Designing a nanobody against a Par3/HAL N-terminal domain-containing protein

The target was a Par3/HAL N-terminal domain-containing protein from Pelagomonadales, or possibly one domain of it.

Target sequence: MLDVVVRDKCIKVSCGAATQRVKWLGHVGIARYDDKTYQGWKQLGVPTKITKADGVELDPGAVVREVLNDGDTVYVSHSLEPQDAERQD

Starting nanobody, numbered sequentially along the chain: QVQLVESGGALVQPGGSLRLSCAASGFTSKYVIRRWYRQAPGKEREWVAGMETFKDKTSYEDSVKGRFTISRDDARNTVYLQMNSLKPEDTAVYYCNVWFNRNYWGQGTQVTVSS

Co-folded model of the target and the binder:
């Protein structure tokens, strides 16, 4: 279980054996940022960086279990600003 | 918009202490990272300390562990870097950083450790 932080939300992601790539965490986090439609990429675009707390950028091609441990947190940057996005509630 | 205001840089003797401050505004999320970086002349900017405010978790570069402490005042949205046992190699411009979906930077404050 990893914590994936996207803007003002923390999204918990179950990885199983954690054989996925780091870029998958970015895409899942952005998608689930919209918890009603799972289409958060409409507001946020694509992941641009995935970092740890110390600012070290993770290789998006790296395998999750090789670079992250259960309970770790990653921080996802995204390409679009929601305040400038098409949705203005 | 995110704004960062740094203060506290000074000239100090070796073995001395100094506290840097970074007041921030323009975000209300607890899912941010507050960080300090430093850059000595002719060197790359390097990470010094960070705080994941959501977890109240702090971390430090090895060369400053036990000497530097990051702390916060939530009412003022301010973080501090308490620097003790200062050495000449701590001489640098210290930058305040906030990660909130992207990185935001202050303009830096000069710390000089010299006799």
């Amino acid at each position: 279980m990893l914590d994936v932080v996207v803007r003002d939300k923390c999204i918990k992601v179950s990885c199983g054996a954690a054989t996925q790539r780091v870029k998958w965490l970015g895409h899942v986090g952005i998608a689930r940022y919209d918890d009603k439609t799972y289409q958060g990429w409409k507001q946020l675009g694509v992941p641009t960086k995935i970092t740890k707390a110390d600012g070290v950028e993770l290789d998006p091609g790296a395998v999750v279990r090789e670079v992250l441990n259960d309970g770790d947190t990653v921080y996802v940057s995204h390409s679009l600003e929601p305040q400038d996005a098409e949705r203005q509630d | 918009q995110v704004q960062l205001v740094e203060s506290g840089g000074a000239l100090v003797q070796p073995g001395g202490s100094l506290r840097l401050s970074c007041a921030a505004s323009g975000f209300t999320s607890k899912y941010v990272i507050r960080r300090w970086y430093r850059q000595a002349p002719g060197k790359e900017r390097e990470w010094v300390a960070g705080m994941e405010t959501f977890k109240d978790k702090t971390s430090y570069e090895d060369s400053v562990k036990g000497r530097f402490t990051i702390s916060r005042d939530d009412a003022r949205n301010t973080v501090y870097l308490q620097m003790n046992s200062l050495k000449p190699e701590d001489t640098a411009v210290y930058y305040c950083n906030v990660w909130f979906n992207r990185n935001y930077w202050g303009q830096g404050t000069q710390v000089t450790v010299s006799s």

All structures and binding effects described here were computed, and only experiments could confirm them.

The first step combined Ser29Glu, Lys55Gln and Trp99Val in the nanobody and was predicted to be deleterious. Ser29 had touched target Asp8, Lys55 had hydrogen-bonded to target Thr73, and Trp99 had covered target Val5, Tyr75 and Val76. Valine probably could not cover that hydrophobic patch, but the variant could not be placed reliably, and no single replacement could be blamed.

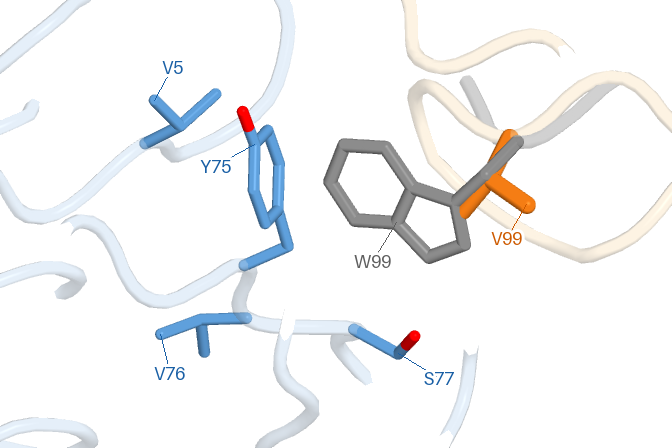
Trp99Val is laid onto the earlier pose near target Val5, Tyr75, Val76 and Ser77, with the old side chain gray, the new one orange and target residues blue. In every panel, a dashed line is a polar contact in that particular model; a bond that most other predictions lack is treated as absent in the text.

Ser29Arg, Tyr31Arg and Phe100Pro together came out behind the starting design in the prediction. Tyr31 had rested on target Val5, Asp8, Lys9 and Cys10, and Phe100 on target Arg7. Losing both rings may explain why no dependable binding mode emerged.

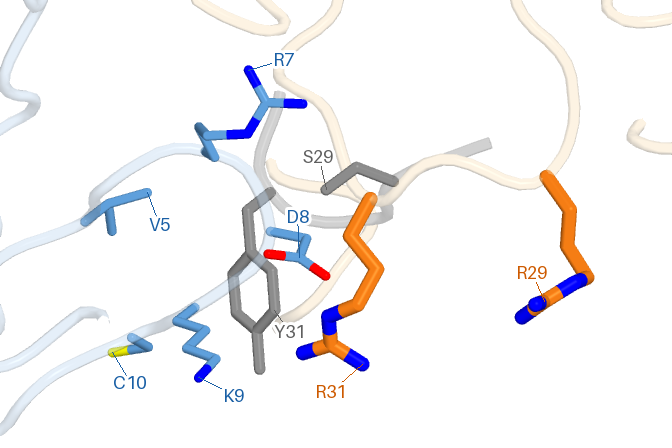
Tyr31Arg and Ser29Arg are shown with target Val5, Arg7, Asp8, Lys9 and Cys10.

With Ser29Met alone, the modelled interaction got weaker. The pose was again uncertain, although the space beside target Asp8 may suit a small polar side chain. The starting design remained the incumbent, the best so far.

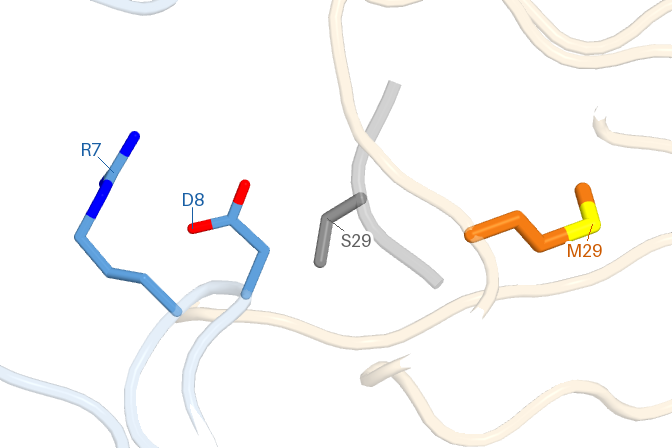
Ser29Met is shown beside target Arg7 and Asp8.

Tyr31Ile was predicted to be beneficial and was carried forward. Isoleucine kept none of the tyrosine's contacts, and the nanobody shifted. Its Val32 met target Tyr75, its Phe54 met target Asp8, and its Tyr37 hydrogen-bonded to the backbone of target Asp54, while its Ser29, Ile33 and Lys55 lost contacts. The gain presumably came from this rearrangement.

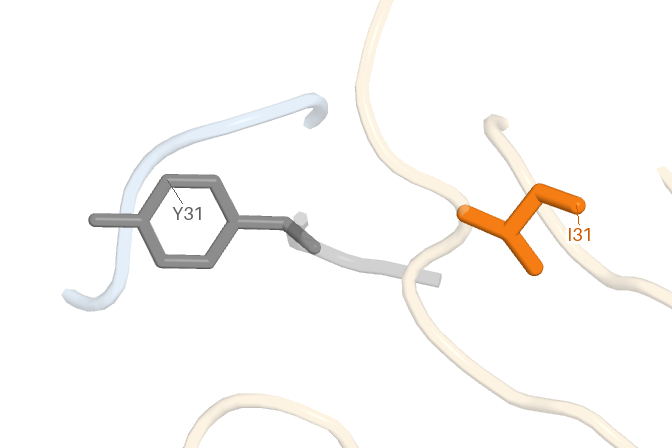
Tyr31Ile is shown with the old binder laid onto the new pose and no target residue close enough to draw.

Adding Asn101Trp and Asn103Asp strengthened the modelled interaction, giving a new incumbent. Trp101 gave up the asparagine's hydrogen bonds to target His78 but kept the backbone bond to target Ser77, and spread its large ring over target Arg7, His78, Leu80, Glu81 and Pro82. Asp103 formed a salt bridge with target Lys49 from a previously unengaged position. Either replacement, or both, could have supplied the gain.

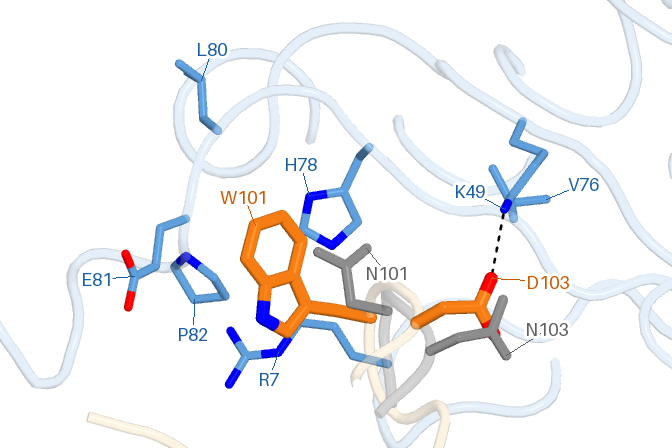
Asn101Trp and Asn103Asp are shown with target Arg7, Lys49, Val76, His78, Leu80, Glu81 and Pro82.

The next step, Ile31Tyr with Thr53Ile and Phe100Tyr, came out far ahead in the prediction and became the incumbent. The pose shifted, and the restored Tyr31 again lay on target Val5, Asp8, Lys9 and Cys10. Tyr100 settled against target Arg7, which the phenylalanine had by then only grazed, while Ile53 made no lasting contact. Binder Ser29 and Ile33 regained target Asp8 and Ala53, respectively. The credit could not be divided, but the value of Tyr31 may have depended on the surrounding sequence.

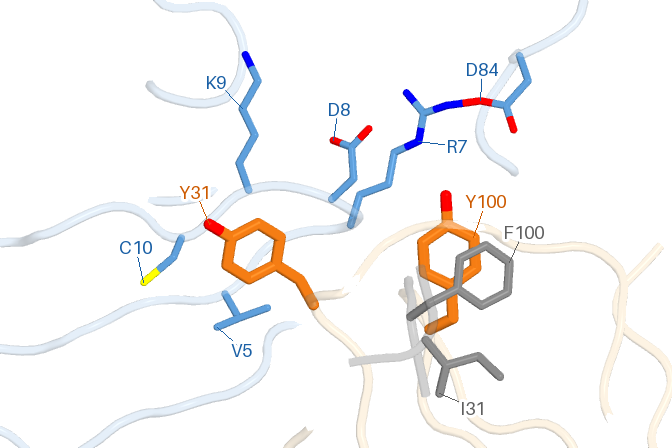
Ile31Tyr and Phe100Tyr are shown with target Val5, Arg7, Asp8, Lys9, Cys10 and Asp84, with the old binder laid onto the new pose.

Phe27Tyr was predicted to be deleterious. Where phenylalanine had made no stable contact, tyrosine reached target Ala85 and Arg87. However, binder Ser29 left target Asp8, and binder Tyr31 left target Val5 and Asp8, apparently a poor exchange.

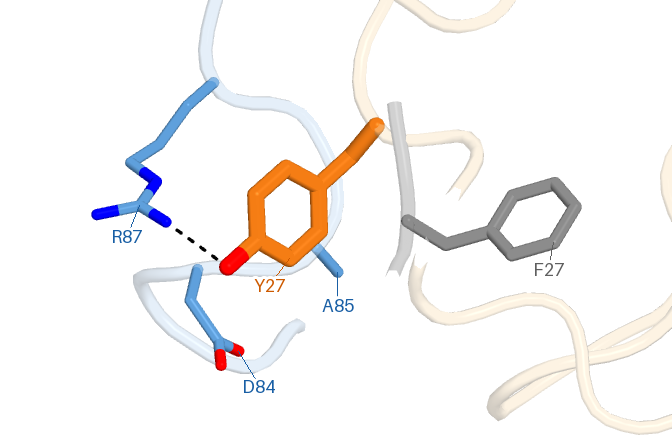
Phe27Tyr is shown with target Asp84, Ala85 and Arg87.

Pairing Phe27Tyr with Phe54Tyr was predicted to be neutral, and the incumbent stayed. This time Tyr27 did not engage the target. Binder Phe54 had lain against target Val5, Cys10, Thr73 and Tyr75; tyrosine added hydrogen bonds to target Asp3 and Thr73 but lost the Tyr75 contact. Binder Trp101 also left target Leu80, so gains and losses may have cancelled.

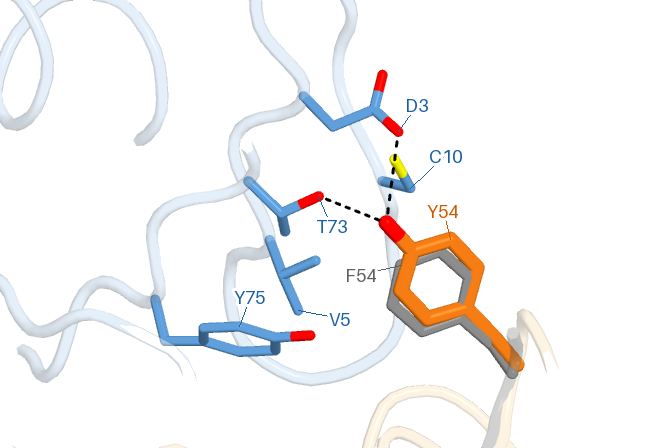
Phe54Tyr is shown with target Asp3, Val5, Cys10, Thr73 and Tyr75.

With Ser29Gly, Tyr31Glu and Tyr100Leu, the modelled interaction got much weaker. The nanobody shifted, its positions 29 and 31 disengaged, and its Leu100 only brushed target Arg7. Two rings had gone, and a glutamate near target Asp8 may have added charge repulsion.

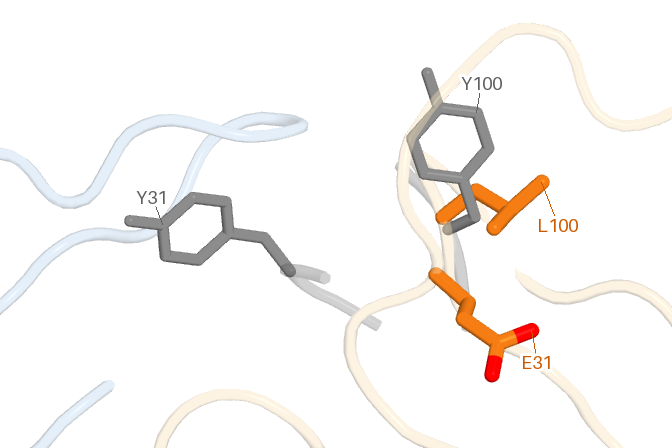
Tyr31Glu and Tyr100Leu are shown with the old binder laid onto the new pose and no target residue close enough to draw.

Asp56Asn came out level in the prediction and was not kept. Neither side chain made persistent contact with the target, which probably explains why removing the charge mattered little.

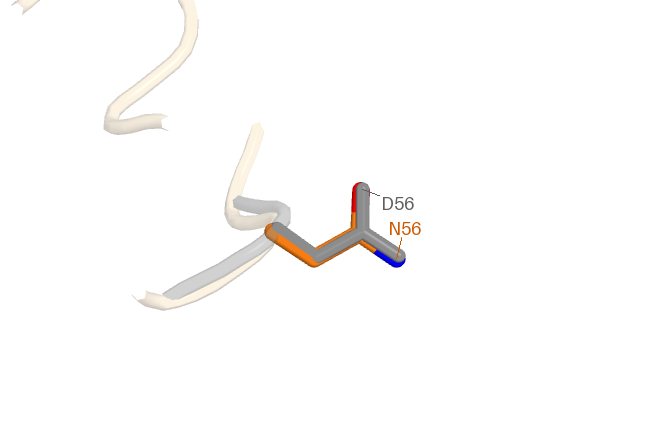
Asp56Asn is shown with no target residue near enough to include.

Tyr100Glu was predicted to be strongly deleterious. Although glutamate might have paired with target Arg7, it hardly reached it, and binder Ile33 and Phe54 lost target Ala53 and Thr73, respectively. This single replacement suggested that a flat ring against the arginine was worth more than an opposite charge.

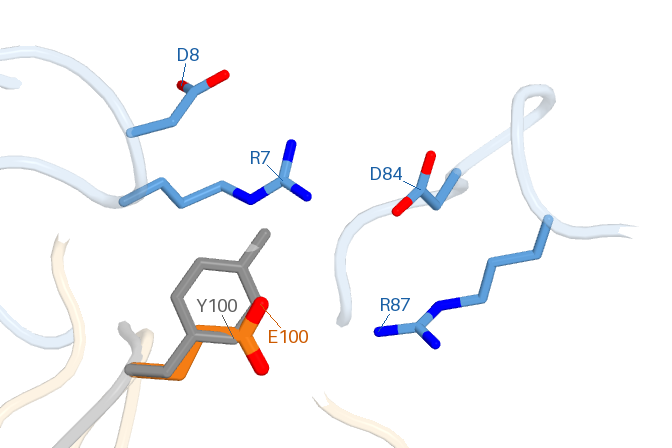
Tyr100Glu is shown with target Arg7, Asp8, Asp84 and Arg87.

Ile33Phe, Glu52Val and Trp99Leu together fell far behind in the prediction. Phe33 touched more of the target than isoleucine had, but Val52 could not keep the glutamate's hydrogen bond to target Tyr75. Leu99 lay on target Thr51 and Tyr75, losing the tryptophan's contacts with target Val5 and Val76 and its hydrogen bond to target Ser77. Binder Arg35 also lost its bond to the backbone of target Ala53. The added contacts apparently did not repay these losses.

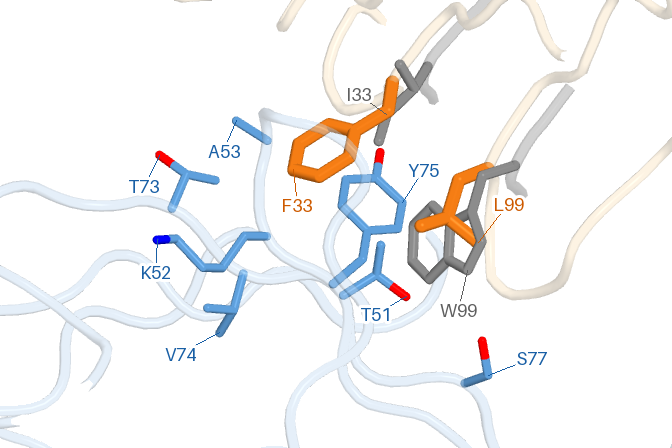
Ile33Phe and Trp99Leu are shown with target Thr51, Lys52, Ala53, Thr73, Val74, Tyr75 and Ser77.

Ile33Tyr alone made the modelled interaction much weaker. Isoleucine had fitted against target Ala53 and Tyr75, where a long, rigid ring may have been too bulky, although there was no trustworthy pose in which to check this.

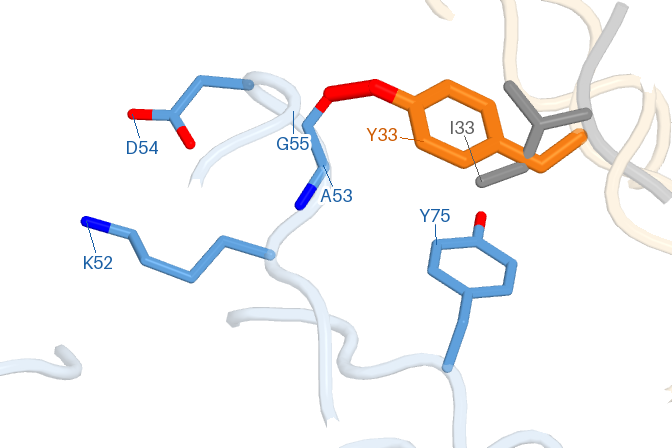
Ile33Tyr is shown with target Lys52, Ala53, Asp54, Gly55 and Tyr75.

The combination of Ser29Pro, Arg35Asp and Phe54Gly was predicted to be strongly deleterious, and its placement was uncertain. Binder Arg35 had bonded to the backbone of target Ala53 and lain against target Asp54, which an aspartate would probably repel. Glycine also removed the binder's Phe54 ring, and proline may have strained its loop, so several causes were plausible.

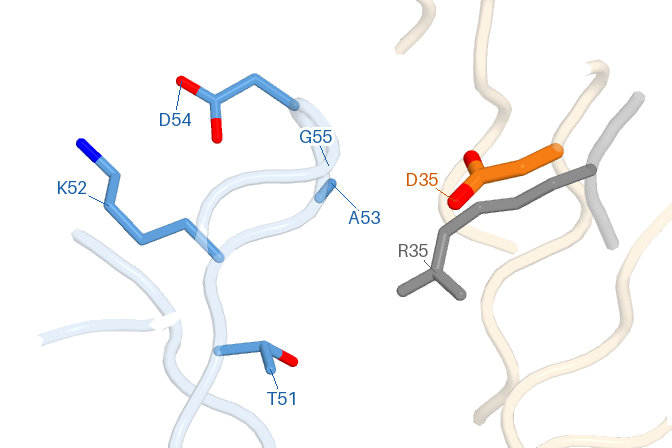
Arg35Asp is shown with target Thr51, Lys52, Ala53, Asp54 and Gly55.

Phe54Tyr with Asp56Asn left the modelled interaction about the same, and neither was adopted. Binder Tyr54 again hydrogen-bonded to target Asp3 and Thr73 while losing target Tyr75, and binder Trp101 again left target Leu80. Asn56 stayed unengaged. The extra hydrogen bonds once more brought no evident advantage.

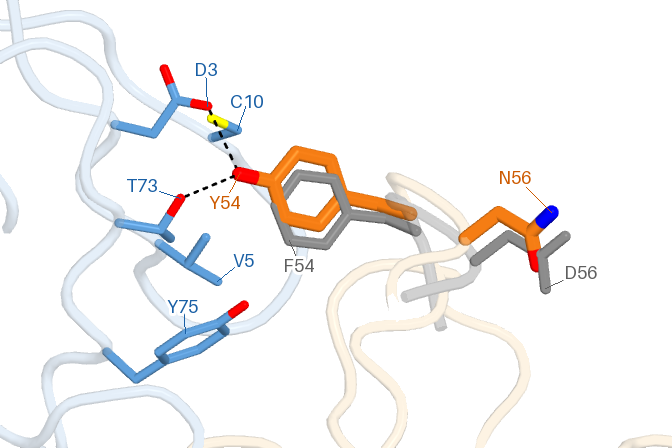
Phe54Tyr and Asp56Asn are shown with target Asp3, Val5, Cys10, Thr73 and Tyr75.

Tyr31Val with Trp101Asn came out far behind in the prediction. The pose shifted, and valine retained none of the tyrosine's contacts. Asparagine hydrogen-bonded to target His78 and Glu81 but no longer covered target Arg7, Leu80 and Pro82. These polar bonds seemed unable to make up for the two lost rings.

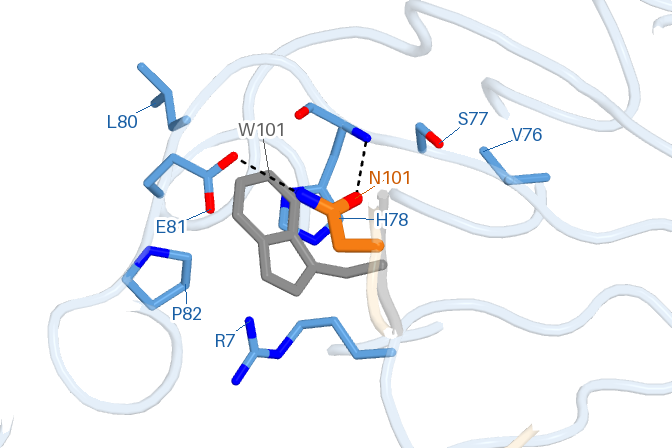
Trp101Asn is shown with target Arg7, Val76, Ser77, His78, Leu80, Glu81 and Pro82.

Ser29Gln with Tyr100Arg was predicted to be strongly deleterious. Glutamine lost the serine's contact with target Asp8, and the new arginine scarcely met target Arg7. Like charges may have repelled, but since glutamate had also fared badly at position 100, loss of the ring was the more consistent explanation.

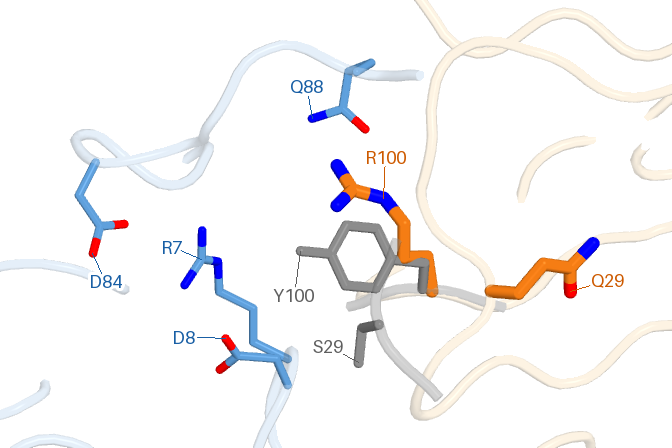
Tyr100Arg and Ser29Gln are shown with target Arg7, Asp8, Asp84 and Gln88.

The best design overall was the incumbent from the sixth step, which had a confidently modelled interface and came out far ahead of the start in the prediction. It carried Thr53Ile, Phe100Tyr, Asn101Trp and Asn103Asp, with position 31 returned to tyrosine.

Final sequence: QVQLVESGGALVQPGGSLRLSCAASGFTSKYVIRRWYRQAPGKEREWVAGMEIFKDKTSYEDSVKGRFTISRDDARNTVYLQMNSLKPEDTAVYYCNVWYWRDYWGQGTQVTVSS

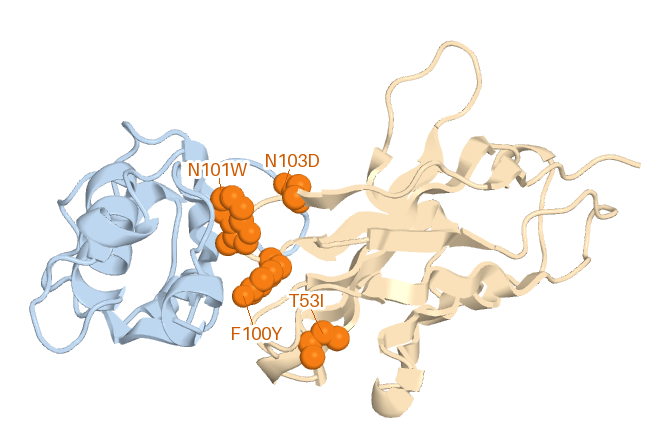
The whole final complex is shown with the target pale blue, the binder pale orange and the side chains that differ from the start as orange spheres.

Against this target, the predictions favored an aromatic CDR3 loop: Trp99 on target Val5, Tyr75 and Val76, Tyr100 on target Arg7, and Trp101 across target His78 and Leu80 to Pro82, with an acidic Asp103 facing target Lys49. In the final pose they also favored Tyr31 over target Val5 and Asp8 to Cys10, and either phenylalanine or tyrosine at binder position 54. Around these rings, the preferred binder kept a small Ser29 beside target Asp8, an aliphatic Ile33 against target Ala53 and Tyr75, and hydrogen bonds from Arg35, Glu52 and Lys55 to target Ala53, Tyr75 and Thr73, respectively.

The predictions disfavored a charged residue at binder position 100, a ring at 33 and a longer side chain at 29. Smaller residues at 99 or 101 and an acid at 35 also looked unfavorable, although these were tested only in combination. New contacts did not reliably improve predicted binding when they displaced existing ones.